# Nanobody substitutions at the interface with a Clostridium endonuclease

The target was an endonuclease from Clostridium.

Target sequence: MKIIIPGEPKGKARPRMSTKTGVAYTPKKTVEYENWVKECYLLTKDKKRLEGPIRADMKVFCLIPKSTSKKKREEMIKGNIRPTKKPDVDNIAKIILDSLNVIAYDDDKQIVNCCIEKWYGEEPRVELDLEEV

Starting nanobody, numbered sequentially along the chain: EVQLVESGGRLVRTGGSLRLSCAASGDTSSIFTMGWFRQAPGKEREVVAEILRSSGSAYHADFVKGRFTISRDNAKNTVYLQMNSLKPEDTAVYYCAAFILDESGEFTRHWGQGTQVTVSS

Predicted structure:
Amino acid sequence: MKIIIPGEPKGKARPRMSTKTGVAYTPKKTVEYENWVKECYLLTKDKKRLEGPIRADMKVFCLIPKSTSKKKREEMIKGNIRPTKKPDVDNIAKIILDSLNVIAYDDDKQIVNCCIEKWYGEEPRVELDLEEV
Amino acid sequence: EVQLVESGGRLVRTGGSLRLSCAASGDTSSIFTMGWFRQAPGKEREVVAEILRSSGSAYHADFVKGRFTISRDNAKNTVYLQMNSLKPEDTAVYYCAAFILDESGEFTRHWGQGTQVTVSS
Repeated sequence: MKIIIPGEPKGKARPRMSTKTGVAYTPKKTVEYENWVKECYLLTKDKKRLEGPIRADMKVFCLIPKSTSKKKREEMIKGNIRPTKKPDVDNIAKIILDSLNVIAYDDDKQIVNCCIEKWYGEEPRVELDLEEV
Repeated sequence: EVQLVESGGRLVRTGGSLRLSCAASGDTSSIFTMGWFRQAPGKEREVVAEILRSSGSAYHADFVKGRFTISRDNAKNTVYLQMNSLKPEDTAVYYCAAFILDESGEFTRHWGQGTQVTVSS
């Protein structure tokens, strides 16, 4: 099952503590991205709820900065230059897989295989493939 | 910028039907999805239905399944919500929403002003 998640990839943020109330909270941009991931799944054609062990494969395409030279941009698109900036791949995997708890599967503990690759692309996005093993 | 204008909200009796419409104007080429959300008094805004602009793939929340149907008219940049078998618990302000990707790769959700739907017993 292939799910496309358009937009600049985000990573799972640590909960923050309100200095006023002392209650832990998740930053608004993180909550908005999590909701977007759920919506992308719900809009996926022929989506299936997965019940067994799951293989998750992700390709992450980061935005190429506008200031990038034409030559460097071509190398980034070809995959010869890879992103070595935040967000970290583990945080990206976490926010994507956590967002799909309860809706695509019961719990992301069902994920028994996870592969994630970070690339540059003209259209920032995450390409997620979920299959029962 | 994208502007969303809802219409069609009114008072209806239990078991009645209603059709909501939402017209998008402005830079509509940046829209990925359009949809309907609702907010009842004292509750959080919740998704009712969404439709992907490119393919027409649609999602309907379980609480409206079989009763509500989202559809689109791409020529008019308009989405509709056909609401059948209305119940008092469907009483809410219904908001049109669009997800838009800006040039920096940040997505934003744009909202209409809302249209009131009231279902009387």

Binding was never measured, and all structures and outcomes described here are computed predictions.

## The CDR3 loop

The first mutant evaluated was E106→Q, in the binder's CDR3, and it was predicted to bind about as strongly as the starting design. The substitution removed a negative charge while preserving the approximate size and polar character of the side chain. Neither nanobody could be placed on the target with confidence, so there were no reliable contacts to compare. The starting design remained the current lead.

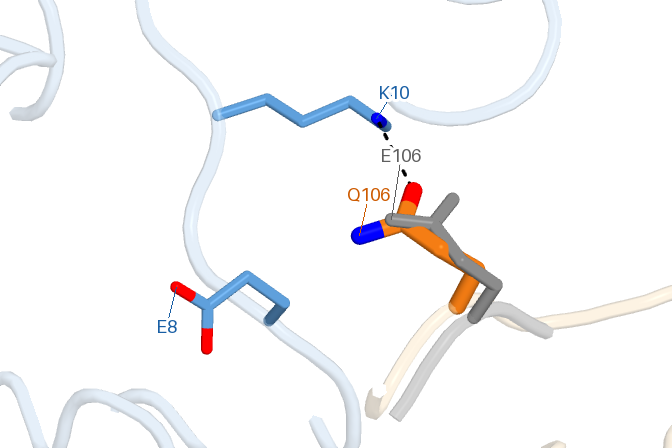
Binder substitution E106→Q with target E8 and K10, showing the old side chain in gray, the new one in orange and the target residues in blue. These views use one predicted model apiece and draw its polar contacts as dashes; a bond that most other predictions lack is treated as absent in the text.

The computed verdict on E103→T, also in CDR3, was essentially unchanged binding. Here a long acidic side chain gave way to a short, neutral, branched one. The position of the nanobody on the target was still uncertain, and the substitution was not carried forward.

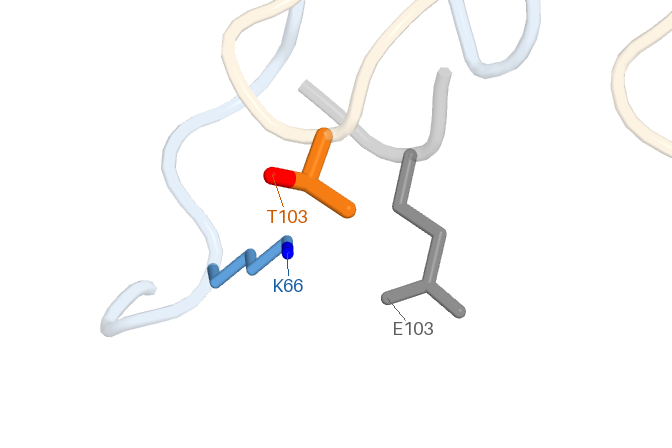
Binder substitution E103→T, shown with target K66.

The CDR3 pair L101→F and G105→R amounted to a predicted setback. Both substitutions added bulk, and the second also put a positive charge in place of a flexible glycine. With no dependable binding geometry before or after, contacts could not explain the loss, nor could it be assigned to either substitution. The current lead was retained.

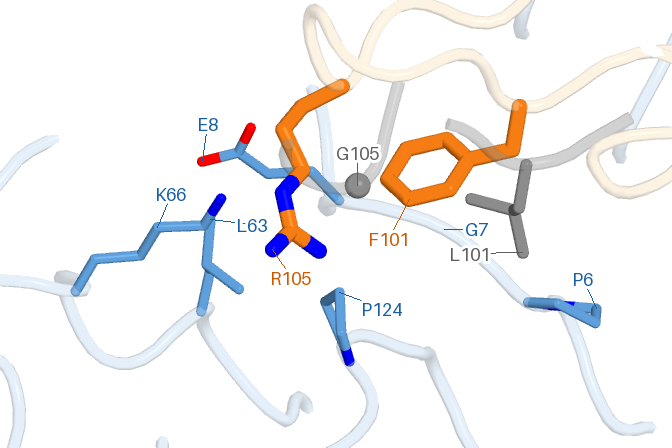
Binder substitutions L101→F and G105→R, shown with target P6, G7, E8, L63, K66 and P124.

F99→I, near the start of CDR3, was predicted to render the binder more potent at binding the target. The nanobody now adopted a defined position, with I99 resting against W36 in a target helix. Isoleucine is hydrophobic like phenylalanine but more compact, and it may have fitted more easily beside the broad tryptophan ring. This mutant became the current lead.

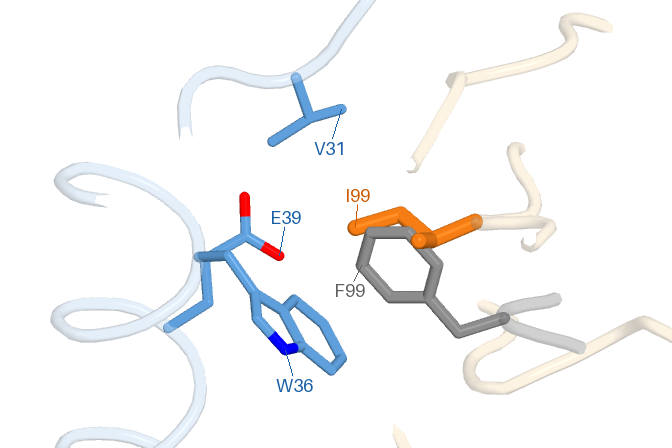
Binder substitution F99→I, shown with target V31, W36 and E39.

## The target helix bearing W36, E39 and L43

When E50→R was evaluated in CDR2, the mutant was predicted to bind far more weakly than the current lead. Binder E50 had lain against target L43 and close to the like charge of target E39, so a positive residue might have seemed a better partner. With arginine, however, the complex could no longer be modelled with confidence. One possible reason was that the longer side chain did not fit the space beside the helix, whatever its charge offered. E50 was kept.

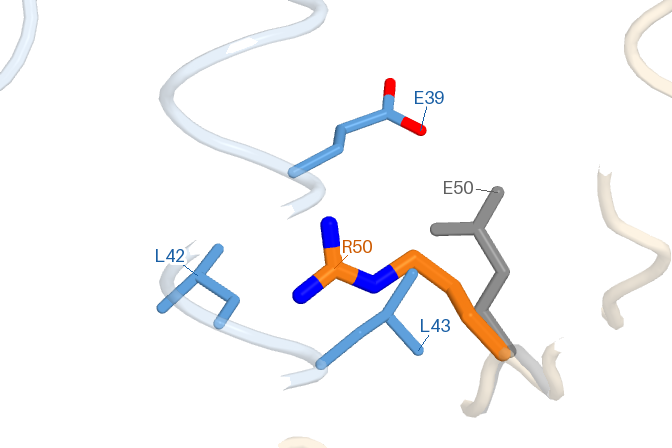
Binder substitution E50→R, with the mutant laid onto the earlier design's pose beside target E39, L42 and L43.

The verdict on F32→Y in CDR1 together with F107→I in CDR3 was greatly improved predicted binding. Binder Y32 lay against target P6 and W36, as F32 had. Binder I107 kept the contacts of F107 with target G7 and W36, but gave up the one with P6 and a backbone hydrogen bond to V31.

The nanobody also shifted on the target. Binder E50 came into contact with target E39, binder E103 formed a salt bridge with target K66, and binder G105 made a backbone-to-backbone hydrogen bond with target E8. In exchange, binder E106 lost a salt bridge to target R14, and binder R109 lost a backbone hydrogen bond to target K29. A smaller residue at position 107 may have allowed this rearrangement, but neither substitution was tested alone, so the gain belonged to the pair. Both joined I99 in the current lead.

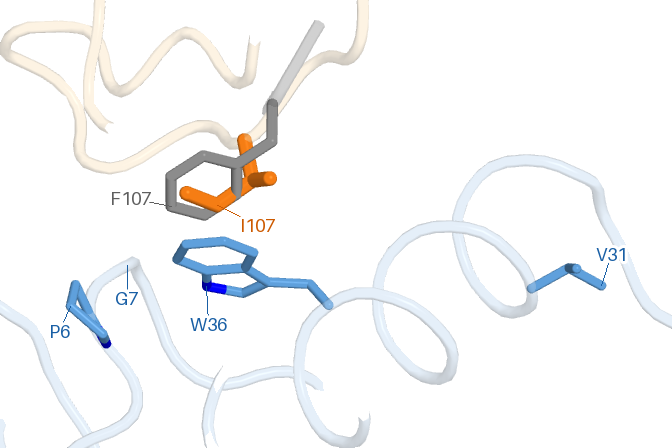
Binder substitution F107→I, shown with target P6, G7, V31 and W36.

For I99→Y in CDR3, the modelled result was a setback. Isoleucine had contacted target W36, whereas tyrosine reached both W36 and E39, and binder I107 gained a contact with target P6. The added contacts evidently did not make a better interface. Taken with the earlier gain from F99→I, the result suggested that an aromatic ring was too bulky for this site. I99 was retained.

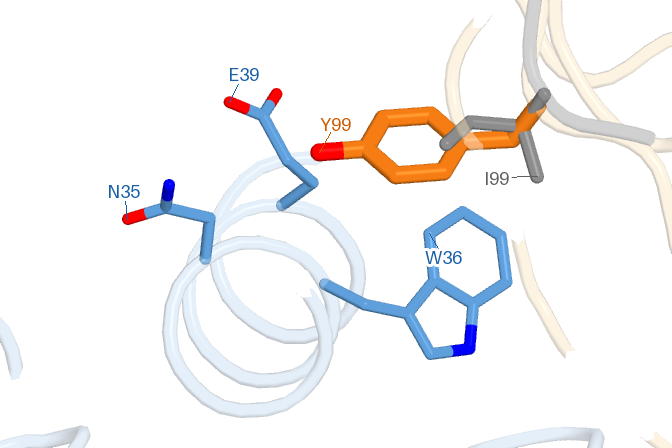
Binder substitution I99→Y, shown with target N35, W36 and E39.

## CDR3, CDR2 and the target surface around E8, L43 and K66

E103→R in CDR3 was expected to leave the binder about as potent at binding the target as the current lead. Reversing the charge removed the salt bridge with target K66, and the arginine only grazed target L63. That salt bridge therefore seemed to contribute little, as is common for ion pairs that compete with water at a protein surface. The substitution was not adopted.

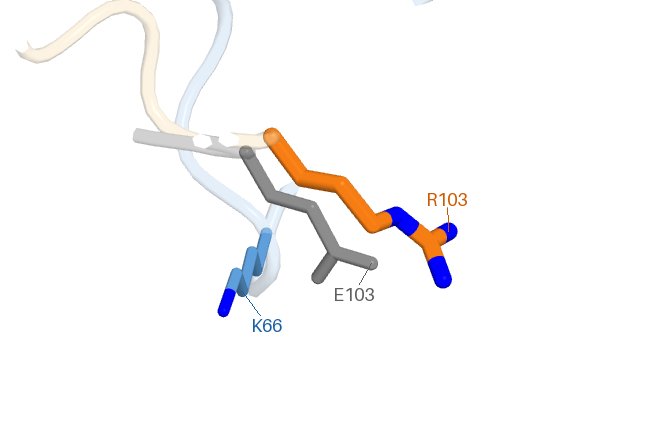
Binder substitution E103→R, shown with target K66.

The mutant combining I51→Y in CDR2 with G105→T in CDR3 was computed to bind more weakly than the current lead. Binder I51 had made marginal contact with target L43, while Y51 had no consistent partner on the target. Binder T105 preserved the backbone hydrogen bond with target E8 and added a contact with target P124. Meanwhile, binder L52 and Y59 both lost their contacts with target L43. The large tyrosine may have disturbed its CDR2 neighbours, although a cost from replacing the glycine could not be excluded. Neither substitution was kept.

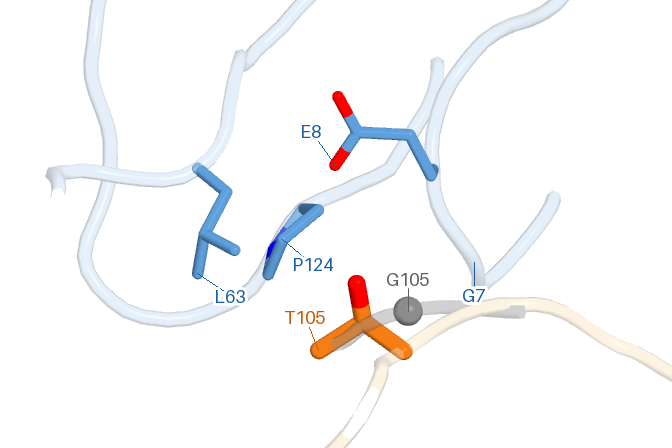
Binder substitution G105→T, shown with target G7, E8, L63 and P124.

The predicted verdict on L101→D in CDR3 was reduced binding. Leucine had only brushed target P6 and G7, and aspartate made similarly light contact with G7 and E8, but the nanobody as a whole moved. Binder E103 and E106 lost their salt bridges with target K66 and K10, respectively, and binder E50 no longer rested on target E39.

New interactions did not compensate: binder S57 hydrogen-bonded to the backbone of target L43, binder I107 formed a backbone hydrogen bond with target V31, and binder T108 met target K29. Placing a carboxylate near target E8, or removing a hydrophobic residue that supported the loop, may have prompted the shift. L101 stayed in the current lead.

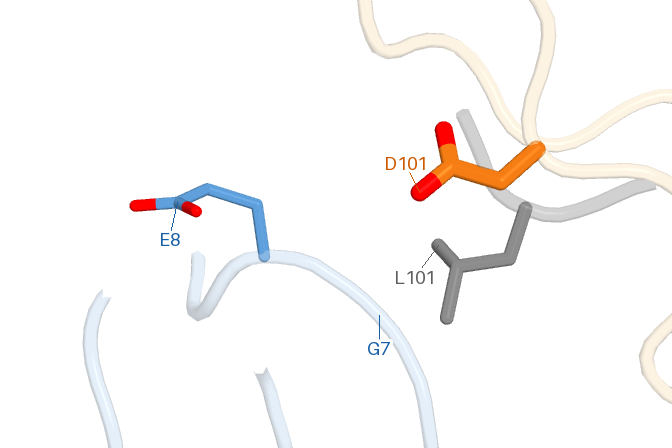
Binder substitution L101→D, with the old binder laid onto the new pose beside target G7 and E8.

## CDR1 and CDR3 around target P6 and W36

Taken together, T33→Y in CDR1 and L101→F in CDR3 were a predicted setback. Binder T33 had contacted target W36, and Y33 kept that contact while reaching L43 and hydrogen-bonding to E39. Binder F101 lay more fully against target P6 and G7 than leucine had. Elsewhere, binder E103 lost its salt bridge with target K66, and binder I107 lost contact with target G7. The two larger rings may have made their own contacts at the expense of the surrounding fit, but their effects could not be separated. The current lead was unchanged.

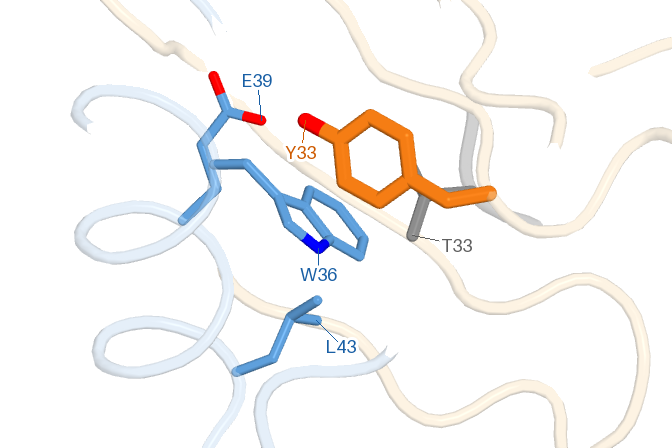
Binder substitution T33→Y, shown with target W36, E39 and L43.

The adjacent CDR1 substitutions Y32→E and T33→F were predicted to make the binder far less potent at binding the target. Binder Y32 had rested on target P6 and W36, whereas E32 made no stable contact. Binder F33 kept the contact with target W36 and extended to L43, which binder L52 no longer reached. A charged residue was probably a poor match for the nonpolar proline and tryptophan rings, and the phenylalanine may have displaced L52. Either could have contributed, and both were discarded.

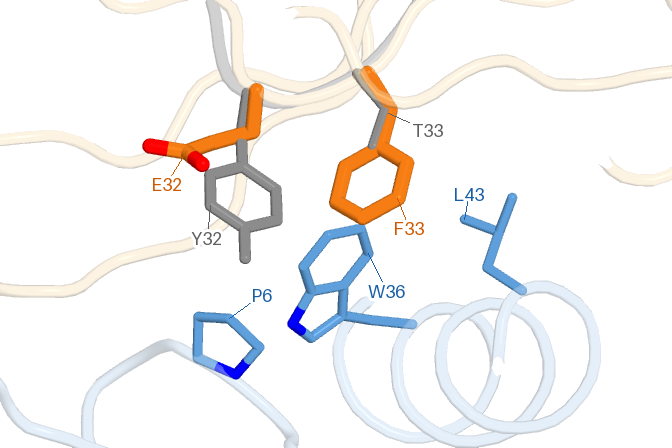
Binder substitutions Y32→E and T33→F, shown with target P6, W36 and L43.

Evaluated next was I99→F, which restored the starting residue at this CDR3 position and was modelled as binding more weakly than the current lead. Like tyrosine, phenylalanine contacted target E39 as well as W36. Since the ring was disfavored with or without a hydroxyl group, its size or shape was the likelier cause. Isoleucine had now outperformed phenylalanine in two sequence backgrounds and was retained.

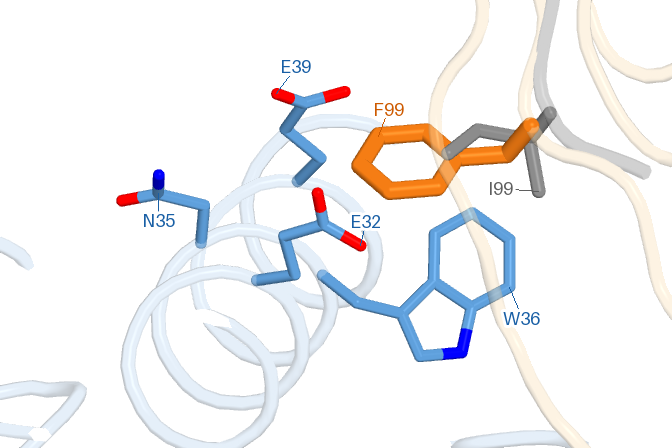
Binder substitution I99→F, shown with target E32, N35, W36 and E39.

For Y32→L in CDR1, the computed verdict was improved binding. Leucine engaged the same target residues as tyrosine, P6 and W36, and binder S57 gained a hydrogen bond to the backbone of target L43. An aromatic ring was thus unnecessary at position 32, and the smaller aliphatic side chain may have let the nanobody settle more closely against the helix. This mutant became the current lead, carrying L32, I99 and I107.

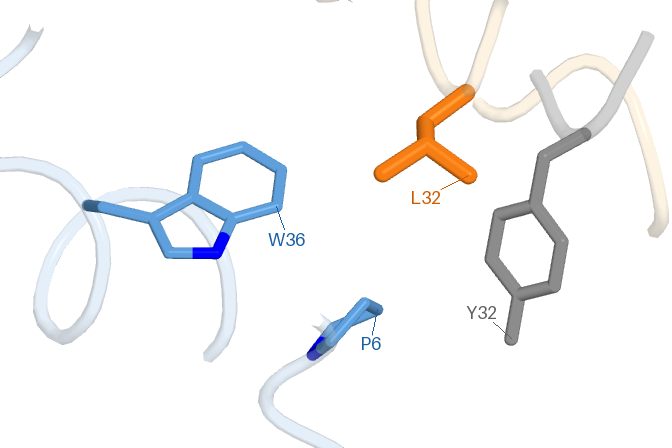
Binder substitution Y32→L, shown with target P6 and W36.

## Binder residues facing target K66, E39 and L43

E103→L in CDR3 amounted to a neutral change in predicted binding. The salt bridge with target K66 disappeared, leaving only a glancing contact between leucine and target L63. Threonine, arginine and leucine had each now replaced this glutamate with little effect, which supported the view that its side chain mattered little. The current lead kept E103.

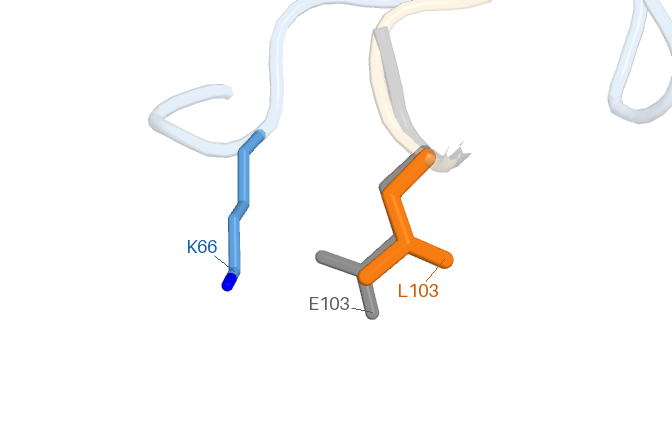
Binder substitution E103→L, shown with target K66.

E50→N in CDR2 was predicted to leave the binder about equally potent at binding the target. Asparagine removed the negative charge near target E39, but it made only slight contact with E39 and L43, whereas glutamate had rested against L43. Relief of repulsion may have offset the looser fit, or both effects may have been small. The contrast with E50→R suggested that this site tolerated a shorter side chain more readily than a longer one. The substitution was not carried forward.

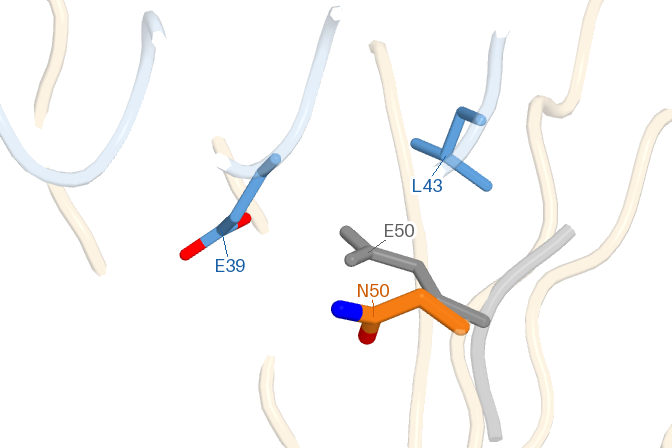
Binder substitution E50→N, shown with target E39 and L43.

On evaluation, the CDR2 mutant L52→M was expected to bind about as strongly as the current lead. Methionine took over the contact with target L43, consistent with a site that accepted either of two similarly sized hydrophobic residues. Binder S57 lost its hydrogen bond to the backbone of L43 without evident cost, so that bond was unlikely to be the whole explanation for the gain from Y32→L. L52 was retained.

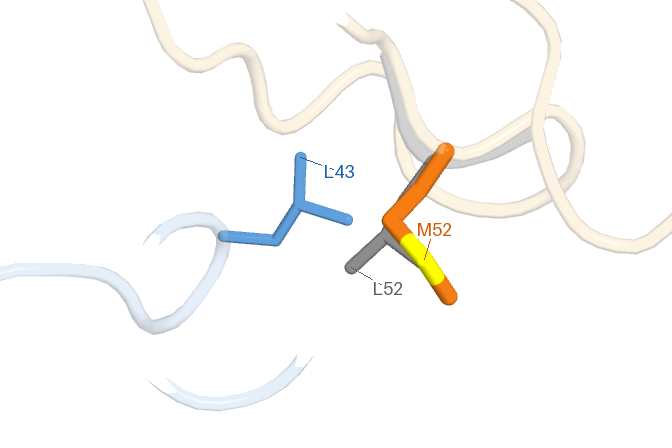
Binder substitution L52→M, shown with target L43.

The verdict on R109→D, near the end of CDR3, was reduced predicted binding. Arginine had formed a salt bridge with target E39. Aspartate instead made a backbone-to-backbone hydrogen bond with target K29 and lay against target V31. Binder E106 and T108 gained contacts with target K10 and K29, respectively, while binder E50 lost its contact with target L43. The ion pair with E39 appeared to matter more than the one with K66, although the introduced negative charge may have carried its own penalty. R109 was kept.

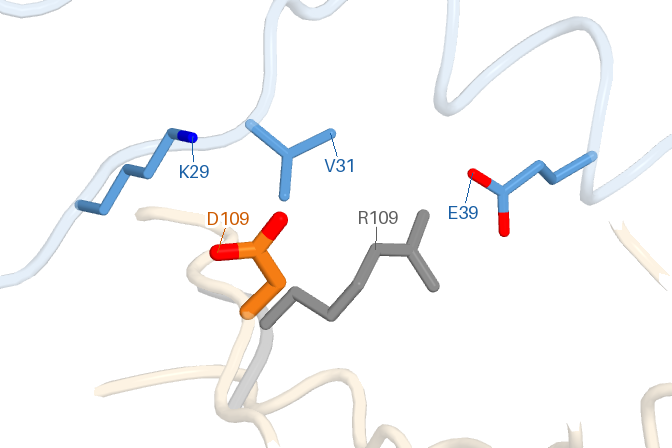
Binder substitution R109→D, shown with target K29, V31 and E39.

## The interface as a whole

The best design overall was the lead established by Y32→L. It differed from the start by F32→L, F99→I and F107→I, was predicted to bind far better, and had a confidently modelled interface.

Final nanobody sequence: EVQLVESGGRLVRTGGSLRLSCAASGDTSSILTMGWFRQAPGKEREVVAEILRSSGSAYHADFVKGRFTISRDNAKNTVYLQMNSLKPEDTAVYYCAAIILDESGEITRHWGQGTQVTVSS

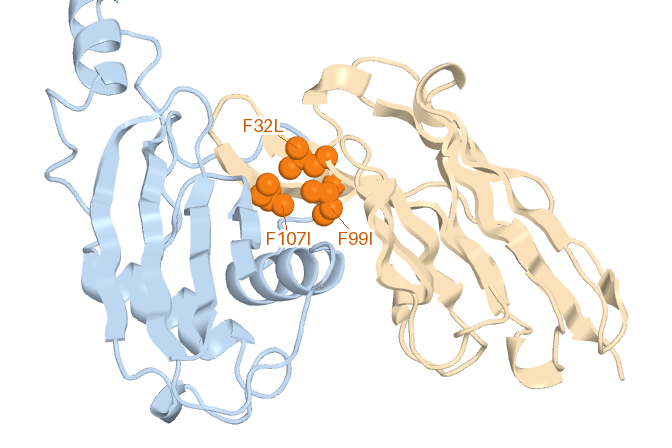
The whole final complex, with the target in pale blue, the binder in pale orange and the side chains that differ from the start as orange spheres.

The predictions favored compact hydrophobic side chains around target W36: leucine at binder position 32, which also met target P6, and isoleucine at 99 and 107, the latter also meeting target G7. Single substitutions supported the choices at 32 and 99, whereas I107 was favored only as part of a pair. The small T33 completed this cluster. A second nonpolar patch, at target L42 and L43, was covered by binder Y59 and by leucine or methionine at 52. Among polar contacts, the predictions favored arginine at 109 opposite target E39, while position 103 accepted varied side chains and position 50 accepted glutamate or asparagine.

The changes to avoid, according to the predictions, were aromatic rings at binder position 99, arginine at 50, and aspartate at 101 or 109. Glutamate at 32, aromatic residues at 33, 51 or 101, and replacements of G105, whose backbone bonded to target E8, were also disfavored, though only in paired substitutions. Across the site, a close fit of moderately sized hydrophobic residues was favored over larger side chains that merely reached more of the target.